The target is chitobiose phosphorylase from Gammaproteobacteria, possibly a single domain of it.

Target sequence: MILGVRPEMDGLIVDPCIPRDWPEFKVRRKFRGATYHIQVRNPNGVSKGVLEMRLNGDVIEGNKLPVRTQGEHQVEVILG

Starting nanobody, numbered sequentially rather than by an antibody scheme: EVQLVESGGGLVQAGGSLRLSCVASGIDISDELMAWYRQPPGNERDWVATIVQKNTAYADSVKGRFTVSRDNAKNTLYLQMNSLEPEDTATYYCWDDEYDIWGQGTLVTVSS

Computed backbone of the complex, before any changes:
Amino acid sequence: MILGVRPEMDGLIVDPCIPRDWPEFKVRRKFRGATYHIQVRNPNGVSKGVLEMRLNGDVIEGNKLPVRTQGEHQVEVILG
Amino acid sequence: EVQLVESGGGLVQAGGSLRLSCVASGIDISDELMAWYRQPPGNERDWVATIVQKNTAYADSVKGRFTVSRDNAKNTLYLQMNSLEPEDTATYYCWDDEYDIWGQGTLVTVSS
């Protein structure tokens, strides 16, 4: 899958696999009562590999979003 | 309720063309990440094509022959399939990422 979103018991994995020439895209993803607004940016022209992920402005270690049960959440993903 | 309904499948001879439709209800598809998948008889479901905003991507096996598009006014996703081969025989499914939902599928049979 292009966005590589995989639900887990304790979170939501985001692991995009895209054509190298895609510069960016935005999606909404609903998961367990919350909506995640995910922006993926590809400044380095790669097909895969999360360089940095932020949730509501805060850097997350790795590529697993914590579970949220309500609300709208902003996710930034930089490939590199 | 969000629903996806595929249509346009059928029997076609090798070298022919078909256009599949996926009509969405309960969701506006204009900004959605959507994809086509196919499941050949007795096999796993395989990715075919994805569209999000202006970006499209295709499996290597269909590049140059298949085109994914959408008509936002009709809330419909399309898959134009040209130069069909017997190995394209499969049930084709439409998928929406936001809600992680699938249609029921439409069968495409390509005869030699």

All structures and changes in binding described here were predicted by computation, and none was measured in the lab.

## Design 1: E98→I

The binder's E98, in CDR3, formed salt bridges with target R28 and K30 and a backbone-to-backbone hydrogen bond with K30. When E98→I was examined, predicted binding was greatly diminished. The variant could not be placed reliably on the target. Isoleucine cannot pair with basic residues, so the lost charge was the likely cause.

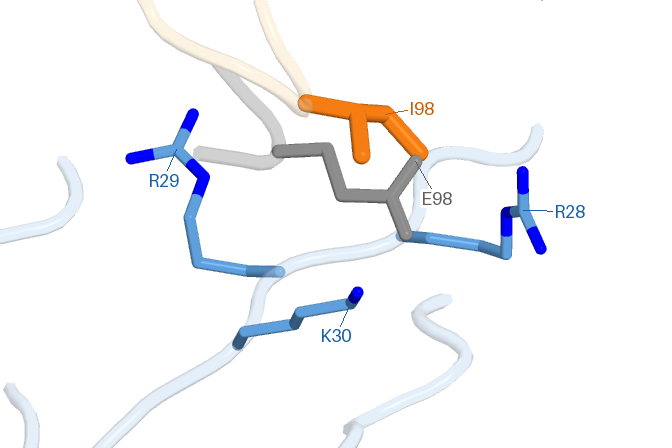
E98→I beside target R28, R29 and K30, with the old side chain in gray, the new one in orange and target residues in blue. Each close-up shows one of several predicted models, with close polar atoms joined by dashes; the description keeps to bonds found in a majority of the models.

## Design 2: D31→Y, E32→K and E98→R

In the binder's CDR1, D31 grazed target K26 and E32 paired with target R28, while E98 in CDR3 bridged to R28 and K30. With D31→Y, E32→K and E98→R together, the predicted result was a large loss of binding. No dependable complex emerged. Positive charges facing R28 and K30 probably caused repulsion, although the blame cannot be divided among the edits.

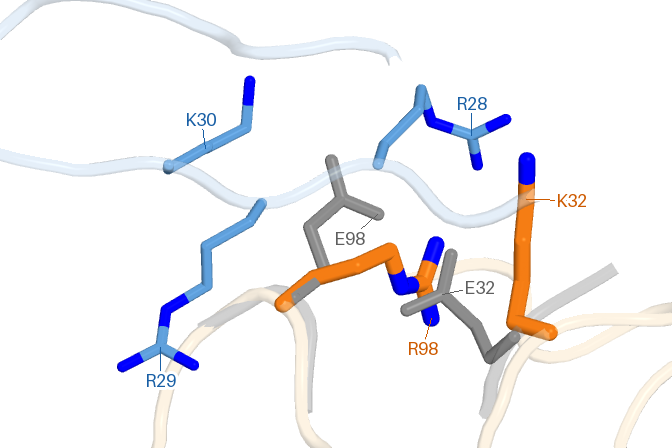
E98→R and E32→K, overlaid on the parent's pose, with target R28, R29 and K30.

## Design 3: N55→K

N55, in the binder's CDR2, rested against target W22 and hydrogen-bonded to the backbone of target E24. Once the binder carried N55→K, its predicted affinity fell sharply. The binding geometry was too uncertain to read, but a long, charged side chain may be hard to accommodate against the tryptophan.

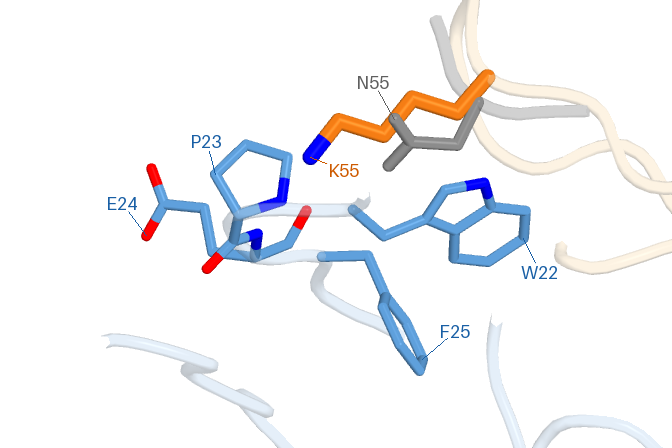
N55→K, overlaid on the parent's pose, with target W22, P23, E24 and F25.

## Design 4: L33→A

The binder's L33, in CDR1, lay against target F25 and V27, hydrophobic residues on a strand. In the presence of L33→A, modelled binding appeared greatly enhanced, and this design became the parent.

Alanine kept the V27 contact and gave up F25. Elsewhere, binder T50 reached target L3, binder Q53 settled against target K26, and binder D97 met target V27. Leucine suited the chemistry of this patch, but its bulk may have kept the surrounding loops from seating closely.

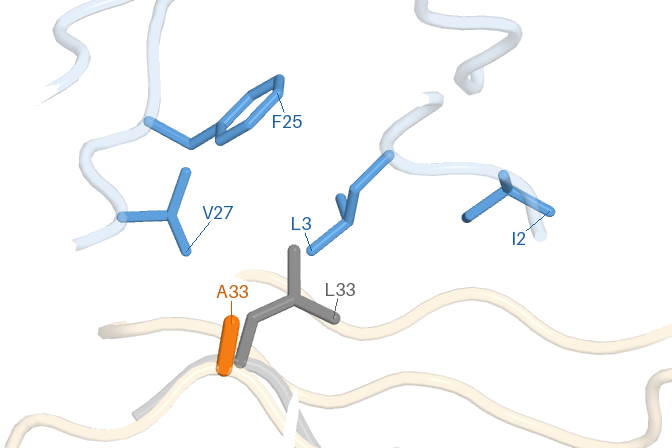
L33→A with target I2, L3, F25 and V27.

## Design 5: V52→P

V52, in the binder's CDR2, sat against the aromatic target residues W22 and F25. V52→P seemed to hurt predicted binding badly. No trustworthy pose was found. Proline is also small and nonpolar, so the likelier problem was its backbone, which lacks an amide hydrogen and could have distorted CDR2.

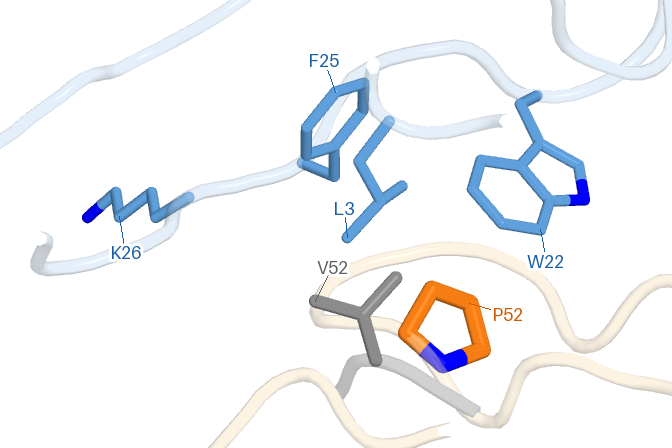
V52→P, overlaid on the parent's pose, with target L3, W22, F25 and K26.

## Design 6: D31→T, T50→Y and D97→G

In the parent, D31 brushed target R28, and T50 touched target I2 and L3. Binder D97 contacted target V27 and held R29 through a salt bridge and a backbone hydrogen bond. D31→T, T50→Y and D97→G were examined together, and computed binding was much diminished.

The complex was too uncertain to show new contacts. Tyrosine may have crowded position 50, or glycine may have loosened CDR3, but no edit was isolated.

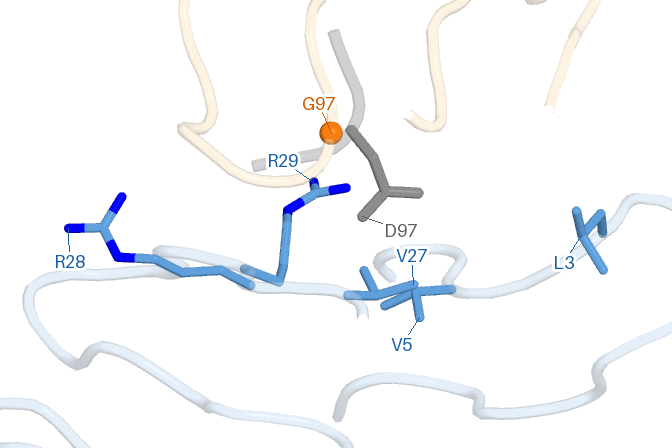
D97→G with target L3, V5, V27, R28 and R29.

## Design 7: E98→W

The parent's E98 still paired with target R28 and K30. When the binder took on E98→W, the result was a severe loss of predicted binding.

Tryptophan lay against target V5 and R29 and hydrogen-bonded to the K30 backbone, but the whole binder shifted. Its E32 switched from target R28 to R29, and its D31 took up R28. Binder A33 lost target V27, and binder Y37 lost target M1. The glutamate's salt bridges probably helped set the binder's position along the strand, a job that added bulk could not do.

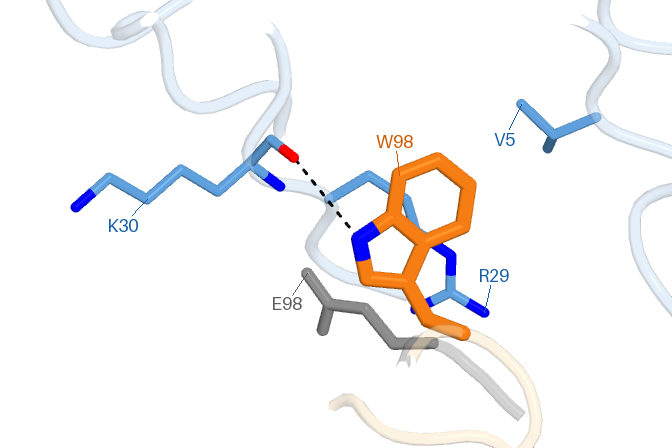
E98→W, with the parent overlaid on the new pose, beside target V5, R29 and K30.

## Design 8: N55→I

The binder's N55 touched target W22 and hydrogen-bonded to the E24 backbone. With N55→I, expected affinity fell.

Isoleucine contacted target W22 and P23 but made no hydrogen bond. Binder T50 lost target L3, binder Q53 no longer leaned on target K26, and binder D97 traded target V27 for L3. The branched hydrophobic side chain apparently gained too little to repay those losses.

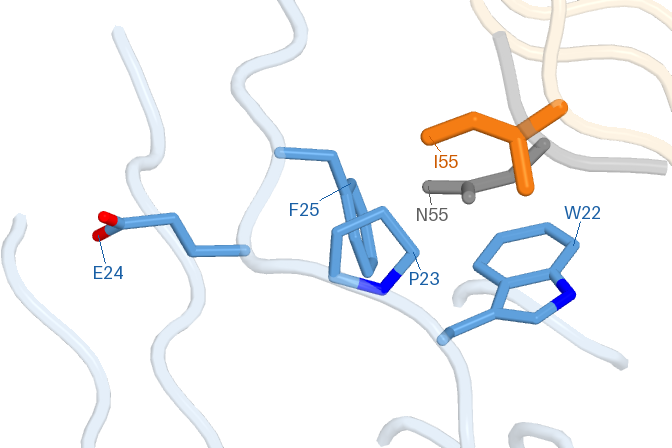
N55→I with target W22, P23, E24 and F25.

## Design 9: V52→H

The parent's V52 was tucked against target W22 and F25. In the presence of V52→H, predicted binding appeared diminished.

Histidine kept those partners, added target L3 and hydrogen-bonded to the K26 backbone. The pose moved, however, separating binder E32, A33 and Y37 from target R28, V27 and M1, respectively. Replacement contacts formed, including a salt bridge from binder D31 to R28, but the larger, more polar ring seems to have fitted at the expense of the wider interface.

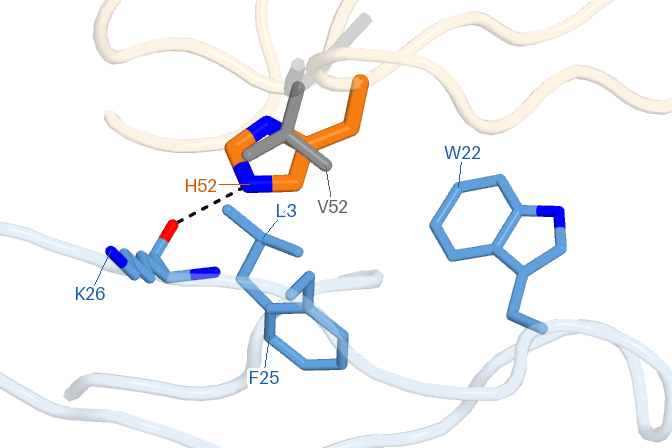
V52→H with target L3, W22, F25 and K26.

## Design 10: T50→I

T50, in the binder's CDR2, touched the target loop residues I2 and L3. T50→I seemed to hurt computed binding.

Isoleucine retained these contacts and reached target W22. Binder V52 and D97 both gained target L3, while D97 lost V27. The contacts do not readily explain the decline, since a more hydrophobic residue looked well matched to this surface.

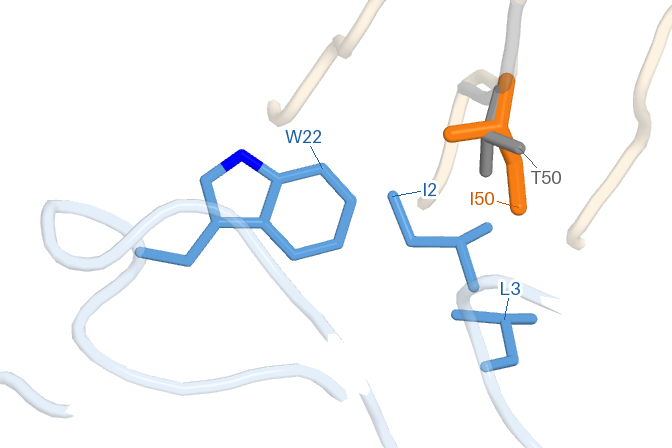
T50→I with target I2, L3 and W22.

## Design 11: D100→Q

The binder's D100, in CDR3, lay against target R29 and formed a salt bridge with it. When D100→Q was examined, predicted binding was essentially unaffected, and the parent was kept.

Glutamine still touched R29 without the charge pairing. Binder A33 and D97 lost target V27, and binder T50 lost target L3. This salt bridge appeared dispensable, perhaps because D97 also paired with R29.

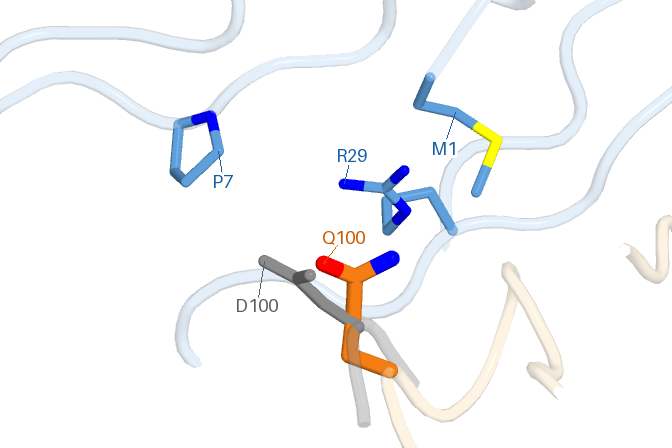
D100→Q with target M1, P7 and R29.

## Design 12: N55→D

The binder's N55 offered its amide to the backbone of target E24 while resting on W22. Taking on N55→D brought a large loss of modelled binding.

No reliable arrangement was found. Aspartate has nearly the shape of asparagine, but it is charged and its side chain cannot donate a hydrogen bond. Since lysine also fared worse than isoleucine, this site probably tolerates charge of either sign poorly.

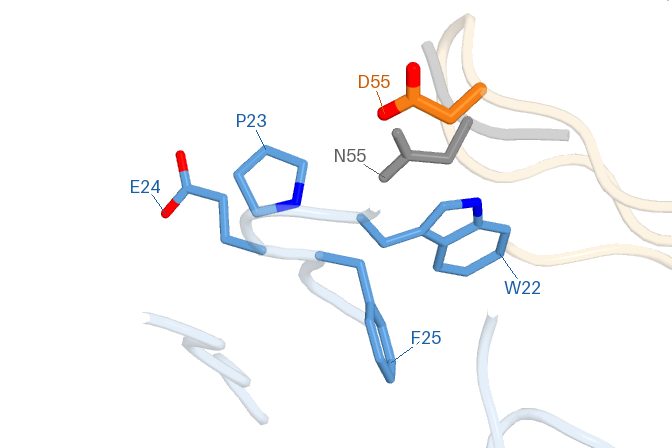
N55→D, overlaid on the parent's pose, with target W22, P23, E24 and F25.

## Design 13: D97→F

D97, in the binder's CDR3, touched target V27 and made a salt bridge and a backbone hydrogen bond with target R29. Once the binder carried D97→F, its predicted affinity rose, and this design became the parent.

Phenylalanine spread across target L3, V5, V27, R28 and R29. Binder V52 gained target L3, while binder T50 lost it and binder Y37 lost target M1. Despite the nearby arginines, this patch is largely hydrophobic, and holding a carboxylate against it may have cost more than the salt bridge returned.

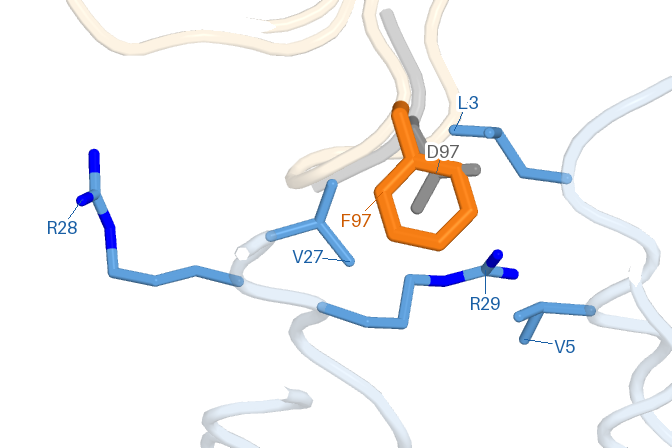
D97→F with target L3, V5, V27, R28 and R29.

## Design 14: N55→Y, T56→I and F97→A

Binder N55 contacted target W22 and the E24 backbone, and binder T56 made a backbone hydrogen bond to W22. The newly acquired F97 covered the patch around target V27. In the presence of N55→Y, T56→I and F97→A, computed binding appeared enhanced, and all three edits passed into the new parent.

Y55 lay against target W22 and P23, whereas I56 only grazed W22 and A97 scarcely reached its patch. Binder Y37 regained target M1, binder T50 regained target L3, and binder Q53 met target F25. An aromatic ring may suit the tryptophan and proline surface, and a smaller residue at 97 may have let the binder settle, but no single edit can be credited.

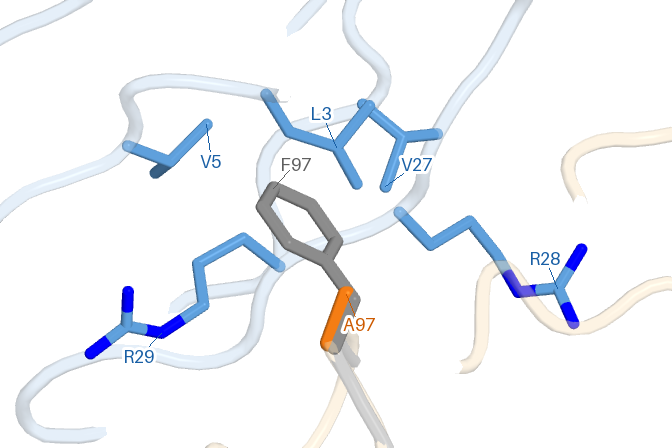
F97→A with target L3, V5, V27, R28 and R29.

## Design 15: Y55→F

The parent's Y55 rested on target W22 and P23. Y55→F seemed not to matter for predicted binding, so tyrosine stayed. Phenylalanine made the same contacts, which suggests that the ring did the work at this position and the hydroxyl added little.

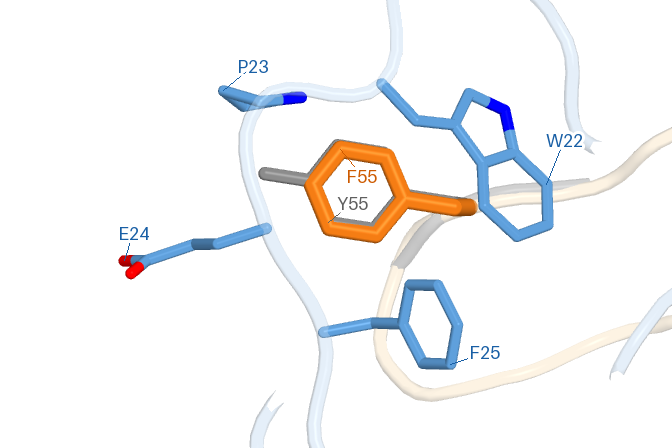
Y55→F with target W22, P23, E24 and F25.

## Design 16: Q53→W, A57→F and E98→Y

Binder Q53 lay along target F25 and K26 and hydrogen-bonded to the K26 backbone. Binder A57 nestled against target P19 and W22, and binder E98 paired with target R28 and K30. When Q53→W, A57→F and E98→Y were examined together, predicted binding was greatly diminished.

The variant had no credible placement. Losing the glutamate could have been enough, judging by the earlier edits at 98, so the effects of the large rings at 53 and 57 remain unknown.

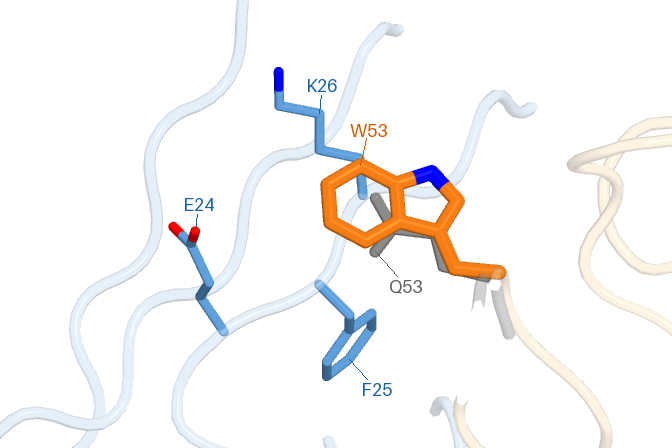
Q53→W, overlaid on the parent's pose, with target E24, F25 and K26.

## Design 17: V52→P

The binder's V52 now touched target L3 as well as W22 and F25. When this parent took on V52→P, the predicted result was a large loss of binding. The pose was again unresolved. The edits acquired since design 5 had not made proline acceptable, consistent with a problem in the CDR2 backbone itself.

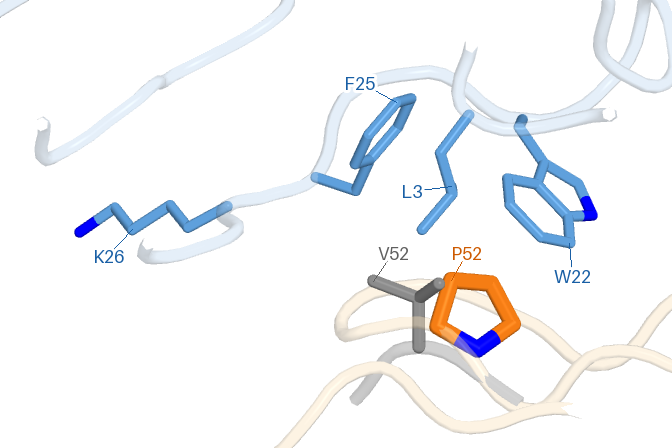
V52→P, overlaid on the parent's pose, with target L3, W22, F25 and K26.

## The final design

Design 14 was the best overall, with predicted binding far better than that of the starting nanobody. It carried L33→A, N55→Y, T56→I and D97→A, the last reached by way of phenylalanine, and its interface was modelled with confidence.

Final sequence: EVQLVESGGGLVQAGGSLRLSCVASGIDISDEAMAWYRQPPGNERDWVATIVQKYIAYADSVKGRFTVSRDNAKNTLYLQMNSLEPEDTATYYCWDAEYDIWGQGTLVTVSS

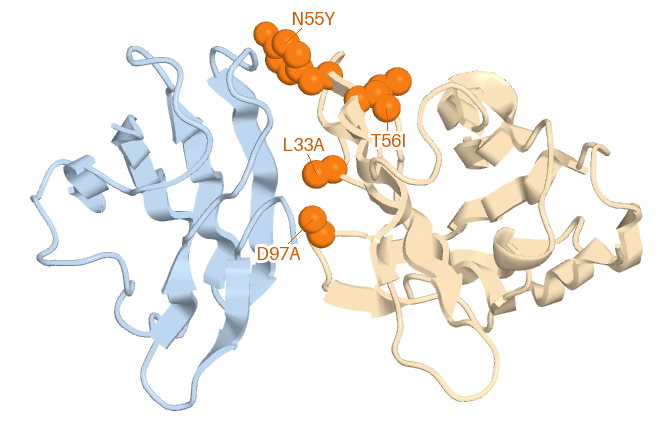
The final complex, with the target in pale blue, the binder in pale orange and the side chains that differ from the start as orange spheres.

## What this target wants from a binder

The predictions favored acidic side chains facing target R28 and K30. Binder E98 was the clearest case, since every design that replaced it fared far worse. Binder E32 also paired with R28, though it was never edited alone. Salt bridges to target R29 mattered less: a neutral glutamine was tolerated at binder position 100, and improved designs carried either phenylalanine or alanine at 97.

The target's hydrophobic surface, formed by M1, I2, L3, W22, F25 and V27, was best met by modest side chains in the binder's loops. The predictions favored alanine at 33, threonine at 50 and valine at 52, with framework Y37 and W47 covering target M1 and I2. Binder Q53, A57, W95 and Y99 completed the interface, but their individual preferences were not established. At binder position 55, the best designs laid an uncharged aromatic ring against target W22 and P23, with tyrosine and phenylalanine about equal.

The predictions argued against removing the binder's acid at 98, placing a charge or isoleucine at 55, putting proline or histidine at 52, and enlarging 50. Extra contacts at an edited residue were a poor guide on their own, and side chains that shifted the overall pose came with weaker predicted binding even when they fitted well locally.